Fitting an antibody to Homeodomain-only protein

A glutamate near the end of a helix stands out on our target, Homeodomain-only protein from teleost fish. In the starting antibody Fv, two heavy-chain loops converge on it.

The target sequence: MSANGNAALGVRLTEDQVKVLEENFTKVSKHPDETTLMLIAAECGLSEEQTAVWFRMRNAQWRKAEGLPAELGSVKD

The starting design: VH: EVQLVQSGPELKKPGASVKVSCKASGYTFTFYLLNWVRQAPGQGLEWMGWILPKNGKLTYADDFKGRFVFSLDTSVSTAYLQISSLKAEDTAVYYCERPRLRSNWGQGTLVTVSS VL: DIQVTQSPSSLSASVGDRVTITCITSTDENVLVNWYQQKPGKVPKLLISGTSNLKPGVPSRFSGSGSGTDFTLTISSLQPEDVATYYCLQMKGALFTFGQGTKVEIK

Computed backbone of the complex, before any changes:
């Protein structure tokens, strides 16, 4: 599957969009600042809101996989 | 397909101004970042900055704060680079680029500044 | 002034050789590196995005890796069409910086 479809996003992501999002999540920051979020969004052709939602959902997924609280606590960056 | 078509070469005297255009087609212009990159003859690439067509936000690299101005006309999917008070050292090829994920480069615009 | 250093600045190698180009970034925090190829007389093109992601259509002999401040582009088996200058681009947040370039020739 090339995209992480997500009902909260309201769109189906392409494989290239997912690669950009995942690379920023895993290699740069799980909590991008506003400027970084805007640049990621512009690279993906997404709104800043859609991009922020993706990171929030991806963080929750990552925390669940690591046995951490879904919304609070420290994260591994 | 995706194209960035730049305006033709320019021959200018020191002190003049120039405006390079970069017309985008084949994608939604307002959705993607646009870089400007300079390459002086025989030299490497220099990142000049970026502009976001969606909202007009921009950043200039330190060496390009001042005489270099990025602008947009989104009605014709076109970005512009204006250089004022031209100096001989401004002689270069200037590129526009849609970076990263779907990188595509304009063909470059040679600006020559000589007396 | 941000400095991103490539080494070597030039190299000459034989067809079939393994070639490694190094990019030393100015910081180890929140950095990704792209790699670009510019053949003589041509516009640059992206080879690798985000340190290690090969752009579709780029030959698999090209690969990228790195962490911290040390990033590499590797050509596993140099081909005649790989004669070019290679640039890394440091991307730290909203600020991008090219390395000075590495010229690759066939001996």
């Amino acid at each position: 599957m090339s995209a992480n479809g997500n009902a909260a996003l309201g769109v189906r992501l392409t494989e290239d969009q997912v690669k950009v999002l995942e690379e920023n999540f895993t290699k740069v920051s799980k909590h991008p600042d506003e400027t970084t979020l805007m640049l990621i969004a512009a690279e993906c052709g997404l709104s800043e809101e859609q991009t922020a939602v993706w990171f929030r959902m991806r963080n929750a997924q990552w925390r669940k996989a690591e046995g951490l609280p879904a919304e609070l606590g420290s994260v591994k960056d | 397909e995706v194209q960035l078509v730049q305006s033709g070469p320019e021959l200018k005297k020191p002190g003049a101004s120039v405006k390079v255009s970069c017309k985008a087609s084949g994608y939604t212009f307002t959705f993607y970042l646009l870089n400007w990159v300079r390459q002086a003859p025989g030299q490497g690439l220099e990142w000049m900055g970026w502009i976001l067509p969606k909202n007009g936000k921009l950043t200039y690299a330190d060496d390009f704060k001042g005489r270099f101005v990025f602008s947009l006309d989104t009605s014709v999917s076109t970005a512009y680079l204006q250089i004022s008070s031209l100096k001989a050292e401004d002689t270069a090829v200037y590129y526009c680029e849609r970076p990263r994920l779907r990188s595509n480069w304009g063909q470059g615009t040679l600006v020559t500044v000589s007396s | 002034d941000i400095q991103v250093t490539q080494s070597p600045s030039s190299l000459s190698a034989s067809v079939g050789d393994r070639v490694t180009i190094t990019c030393i970034t100015s910081t180890d925090e929140n950095v990704l590196v792209n790699w670009y190829q510019q053949k003589p007389g041509k516009v640059p093109k992206l080879l690798i995005s985000g340190t290690s992601n090969l752009k579709p259509g780029v030959p698999s002999r090209f690969s990228g890796s790195g962490s911290g401040t040390d990033f590499t582009l590797t050509i596993s088996s140099l081909q005649p069409e790989d004669v070019a200058t290679y640039y890394c681009l440091q991307m730290k947040g909203a600020l991008f910086t090219f390395g000075q370039g590495t010229k690759v020739e066939i001996k």

That glutamate, E43, lies against heavy Y32, forms a salt bridge with heavy R100 and hydrogen-bonds to the backbone of heavy L101. Nearby, M38 and L39 offer a hydrophobic surface, while the light chain meets E23, K27 and V28.

Antibody residues are marked heavy or light and numbered sequentially along each chain; unmarked residues are the target's. Each candidate makes swaps in the parent, the best design so far. All structures and binding outcomes here are computed, not measured.

If the parent acquires L to I at heavy position 52 and K to E at light 55, which way does binding move?

Prediction: Sharply upward, and this becomes the parent. Heavy I52 keeps leucine's contact with M38 and adds A42, although heavy L101 loses its bond to E43. Light 55 has no steady contact before or after. The branched isoleucine may fit the helix better, but neither swap is tested alone.

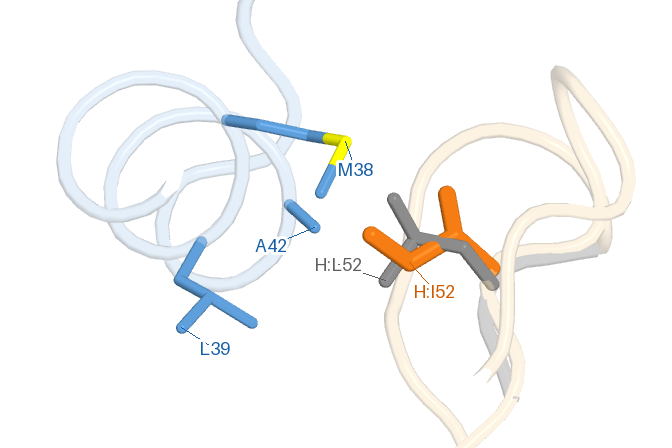
Heavy L to I at 52, old side chain gray and new orange, with target M38, L39 and A42 in blue. Each close-up shows one of several predicted models, with close polar atoms joined by dashes; a bond that most other predictions lack is treated as absent in the text.

Would L to V at heavy 33 and N to M at heavy 55 improve our hit?

Prediction: No, a large setback. In the parent, heavy L33 bonds backbone to backbone with A42, and heavy N55 grazes M38 and E48. The candidate has no reliable pose to explain the loss.

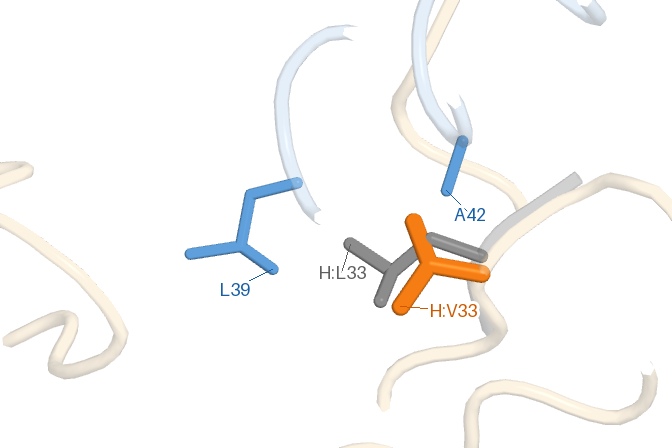
Heavy L to V at 33, overlaid on the parent's pose near L39 and A42.

I to F at heavy 52, L to S at light 32: good idea or bad?

Prediction: Neither; binding holds steady, and the parent stays. In a shifted pose, heavy F52 adds L39, and light S32 trades packing against K27 for a hydrogen bond to its backbone. Heavy R100 stops packing against E43, so gains and losses may cancel.

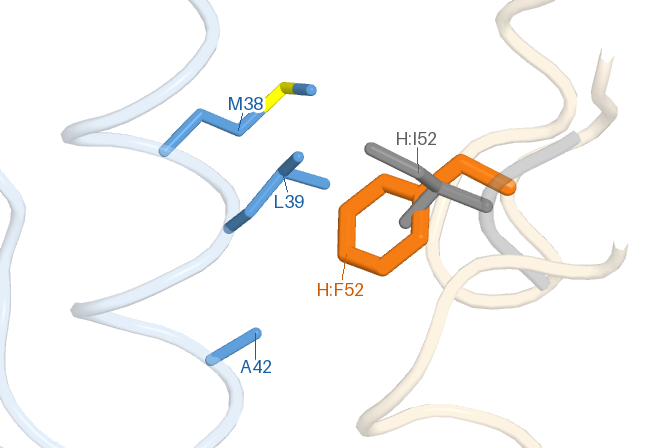
Heavy I to F at 52 in the new pose, with M38, L39 and A42.

Does a candidate with F to Y at heavy 31 and L to D at heavy 33 gain or lose affinity?

Prediction: It loses heavily, and its placement is uncertain. Heavy F31 only brushes the target, while heavy L33 sits at A42. An aspartate there might be repelled by neighboring E43.

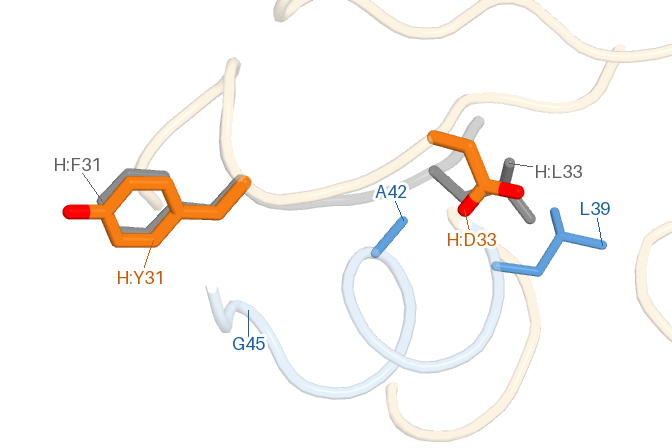
Heavy F to Y at 31 and L to D at 33, overlaid near L39, A42 and G45.

Where does binding go with N to E at heavy 55, L to T at heavy 101 and L to I at light 32?

Prediction: Far down. Heavy T101 gains a backbone bond to E43 but gives up Q17 and V20, light I32 loses K27, and heavy E55 finds no steady partner. Thinner packing may be the cost.

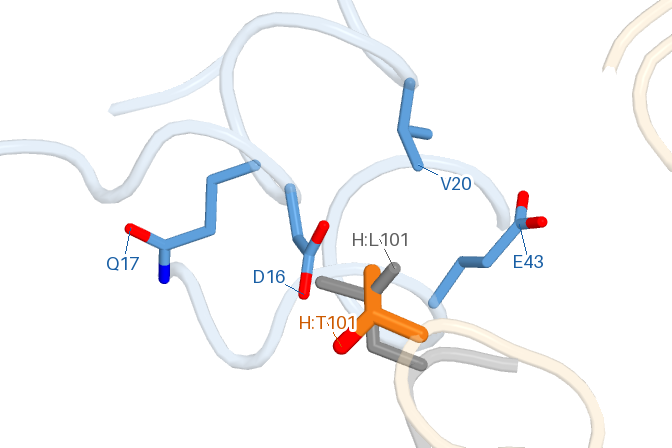
Heavy L to T at 101, with D16, Q17, V20 and E43.

Would F to I at heavy 31, L to S at heavy 33 and T to V at light 51 improve on the parent?

Prediction: No, it is a lateral change and is not kept. Heavy I31 reaches E43 and heavy K57 pairs with E48, perhaps offsetting heavy 33's lost bond to A42. Light 51 loses only a faint touch on K27.

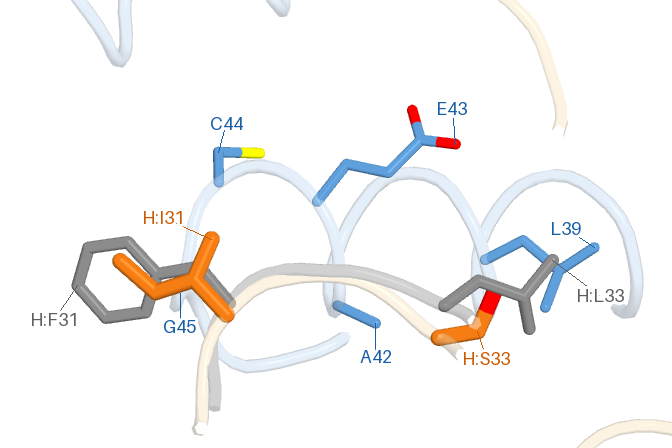
Heavy F to I at 31 and L to S at 33 in the new pose, near L39, A42 and E43.

Y to F at heavy 32, N to L at heavy 55, R to K at heavy 102: good or bad for binding?

Prediction: Bad; binding drops steeply, with no dependable pose. The parent's heavy Y32 covers E43, C44 and G45, and heavy R102 pairs with D16. Both swaps look conservative, but either could matter, as could the one at peripheral heavy 55.

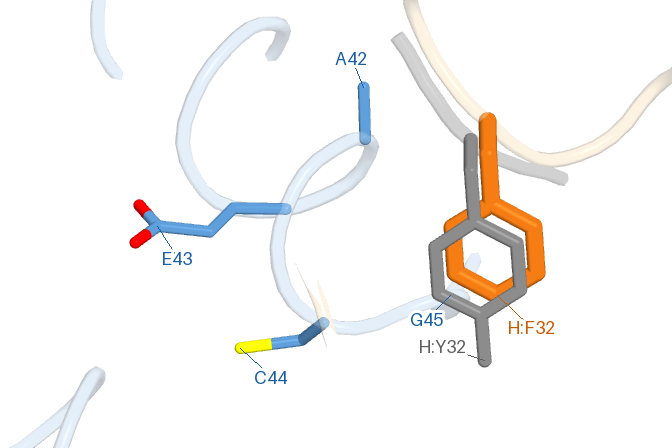
Heavy Y to F at 32, overlaid near E43, C44 and G45.

Is affinity gained or lost with F to L at heavy 31, R to Y at heavy 100 and L to I at light 32?

Prediction: Much is lost, and the candidate cannot be placed with confidence. Heavy R100 forms salt bridges with E23 and E43 in the parent. Neutral tyrosine cannot replace those, which plausibly contributes.

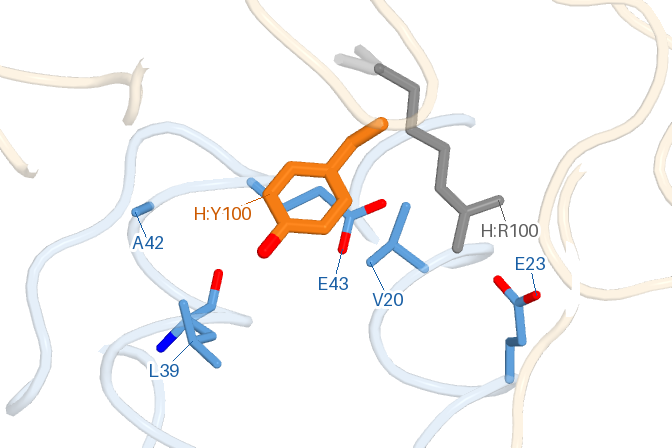
Heavy R to Y at 100, overlaid near V20, E23 and E43.

Suppose the light chain takes L to F at 32, G to L at 50, G to S at 93 and A to S at 94: how does binding respond?

Prediction: It falls a long way. Light F32 and light L50 both rest on V28, and neither position still touches K27. Light S93 skims T35, and light S94 meets M38. Added bulk may displace the light chain from K27.

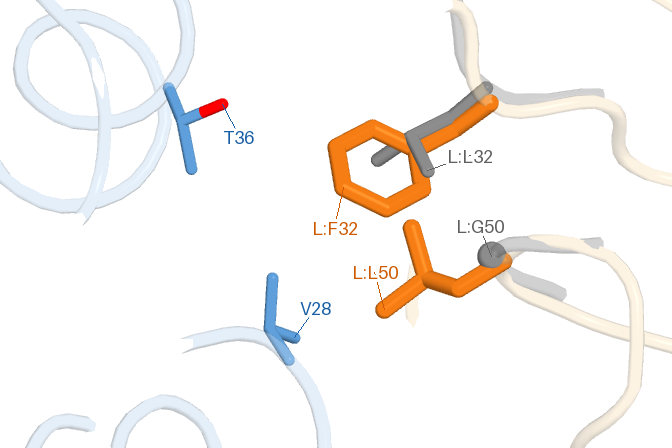
Light L to F at 32 and G to L at 50 in the new pose, with V28 and T36.

Would our hit benefit from heavy W to V at 50, I to F at 52 and R to N at 100, plus light S to E at 52?

Prediction: No, a major setback, with no trustworthy pose. Losing both the heavy W50 ring over M38 and L39 and the heavy R100 charge probably weakens separate parts of the interface.

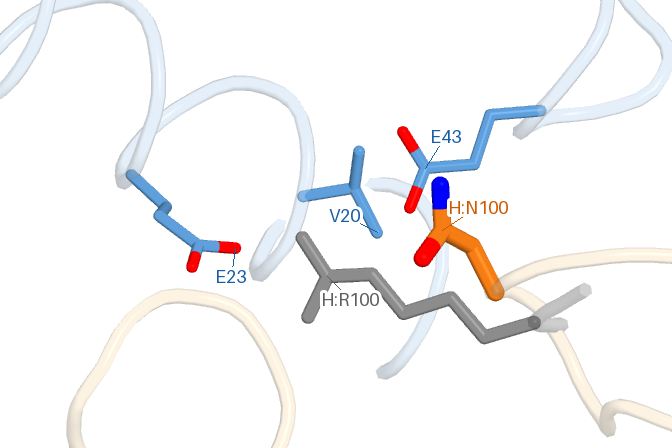
Heavy R to N at 100, overlaid near V20, E23 and E43.

Y to E at heavy 32, A to V at light 94: a good move or a bad one?

Prediction: Bad; binding drops greatly. The pose shifts, heavy E32 keeps none of tyrosine's packing, and light V94 merely grazes T35. An acid likely sits poorly beside E43.

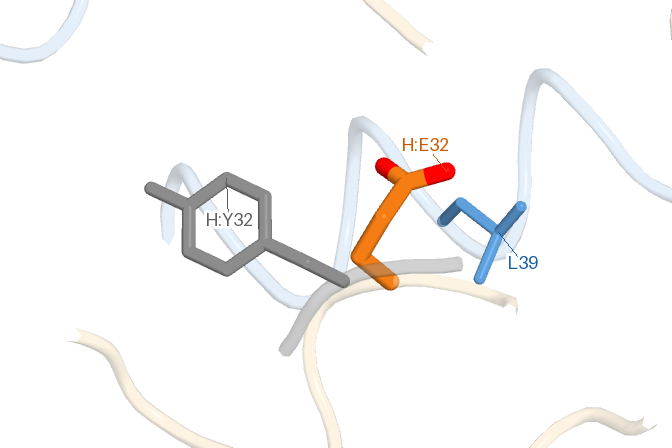
Heavy Y to E at 32 in the new pose, with L39.

Does affinity rise or fall with heavy F to V at 31, L to F at 33, R to W at 100 and L to F at 101?

Prediction: It falls sharply, and no convincing pose emerges. The charge facing E23 and E43 is gone again, and the new rings may crowd the site.

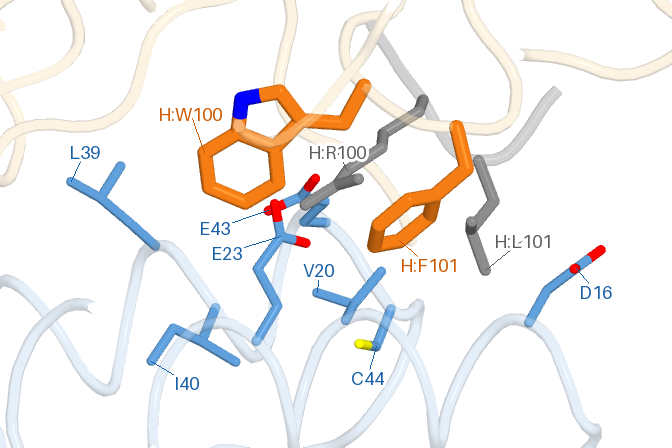
Heavy R to W at 100 and L to F at 101, overlaid near D16, V20, E23 and E43.

If the parent takes L to Y at heavy 33, L to I at heavy 101 and M to K at light 91, where does binding head?

Prediction: Upward, giving a new parent. Heavy Y33 keeps the backbone bond to A42 and adds packing against L39, A42 and E43. Light K91 forms a salt bridge with E43, where methionine has no steady contact. Heavy I101 keeps leucine's partners, so the other two swaps seem the likelier contributors.

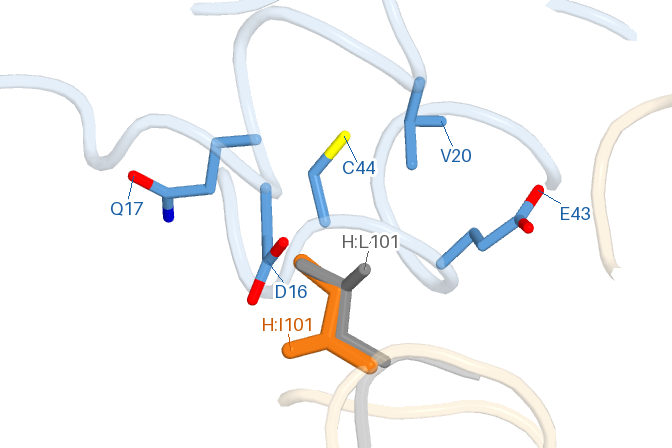
Heavy L to I at 101, with D16, Q17 and V20.

Would R to F at heavy 100 and F to M at light 96 make a better binder?

Prediction: No, a setback. Heavy F100 lies against E43 but forfeits the salt bridges and V20. Light M96 scarcely reaches L39, which the parent's ring presses against. Either loss could explain the decline.

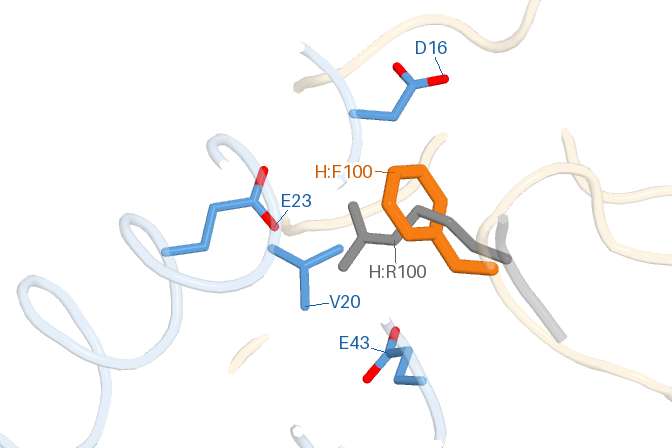
Heavy R to F at 100, with V20, E23 and E43.

Heavy F to D at 31, with light S to D at 52, N to S at 53 and A to T at 94: good idea or bad?

Prediction: Good; affinity rises, and these swaps carry forward. Light D52 forms a salt bridge with K27, and light T94 turns glancing contacts with T35, T36 and L39 into packing. Together these may outweigh the hydrogen bond to E23 lost at light 53. Heavy 31 remains peripheral.

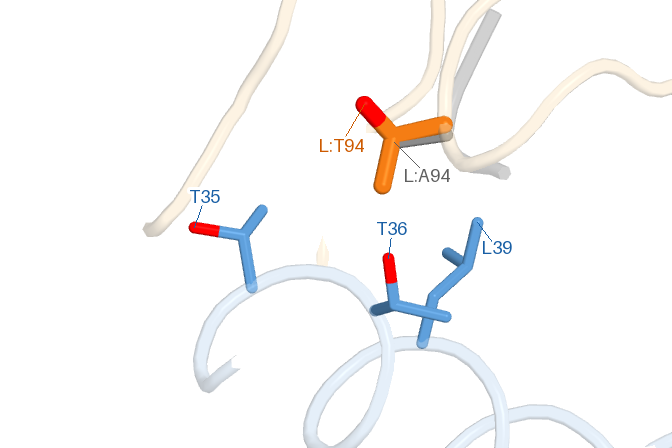
Light A to T at 94, with T35, T36 and L39.

Does heavy I to A at 52, with light D to M at 52, S to T at 53 and F to K at 96, gain or lose affinity?

Prediction: It loses a great deal, leaving the pose unresolved. Alanine likely covers less of M38, L39 and A42, methionine cannot pair with K27, and lysine puts charge beside hydrophobic L39.

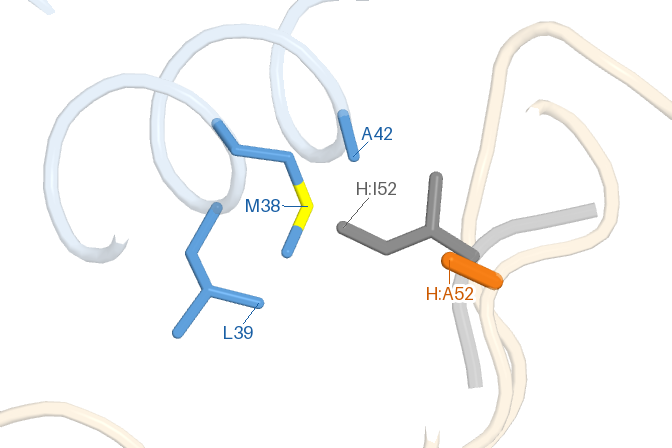
Heavy I to A at 52, with M38, L39 and A42.

Which way does binding move with I to Y at heavy 52 and K to Y at heavy 57?

Prediction: Probably nowhere, so the parent stays. Heavy Y52 holds M38 and A42 but loses L39, while heavy Y57 adds T35. Heavy W50 leaves T35 and light T94 leaves T36, suggesting that packing is mostly rearranged.

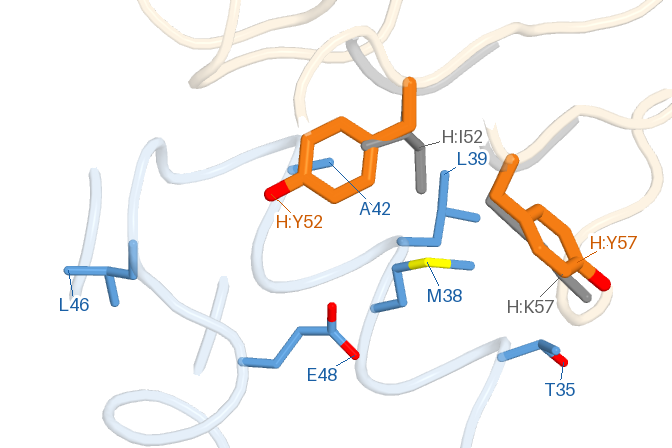
Heavy I to Y at 52 and K to Y at 57, near T35, M38, L39 and A42.

Would heavy I to F at 52, with light D to L at 52, S to L at 53 and G to N at 93, improve our hit?

Prediction: No, a severe setback, without a credible pose. Heavy F52 is tolerated in an earlier candidate, so suspicion leans toward the light swaps, which remove the acid paired with K27 and add bulk near T36 and L39.

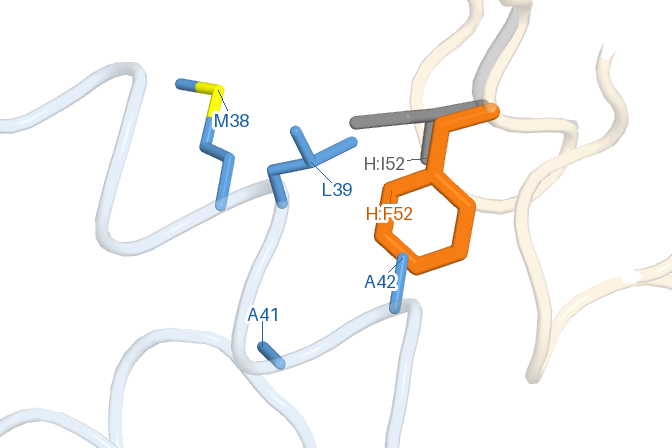
Heavy I to F at 52, overlaid near M38, L39 and A42.

The best design overall carries heavy D31, Y33, I52 and I101 with light D52, S53, E55, K91 and T94. It is predicted to bind far better than the start, with a confidently modelled interface.

Its sequence: VH: EVQLVQSGPELKKPGASVKVSCKASGYTFTDYYLNWVRQAPGQGLEWMGWIIPKNGKLTYADDFKGRFVFSLDTSVSTAYLQISSLKAEDTAVYYCERPRIRSNWGQGTLVTVSS VL: DIQVTQSPSSLSASVGDRVTITCITSTDENVLVNWYQQKPGKVPKLLISGTDSLEPGVPSRFSGSGSGTDFTLTISSLQPEDVATYYCLQKKGTLFTFGQGTKVEIK

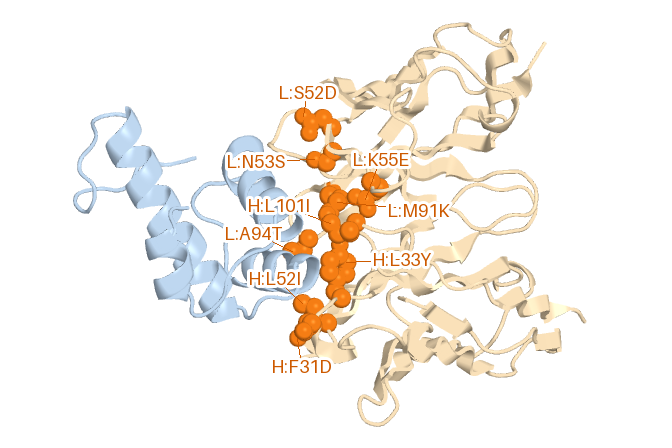
The final complex, target pale blue and binder pale orange, with side chains that differ from the start as orange spheres.

What does this target want? Because the swaps come in groups, the lesson for any one position is an inference. The predictions favor complementary charges: heavy R100 between E23 and E43, light K91 beside E43, and light D52 opposite K27.

They also favor close packing along the helix from T35 to C44. Aromatic heavy Y32, Y33 and W50 and light F96 supply it, alongside branched heavy I52 and light T94, and heavy 52 can also accommodate a ring. On the other helix, they favor aliphatic side chains at heavy 101, near D16, and light 32, over K27 and V28.

The predictions argue against removing the charge at heavy 100, placing acids at heavy 32 or 33, crowding the light chain around V28, and shrinking or charging the hydrophobic side chains that cover M38 and L39.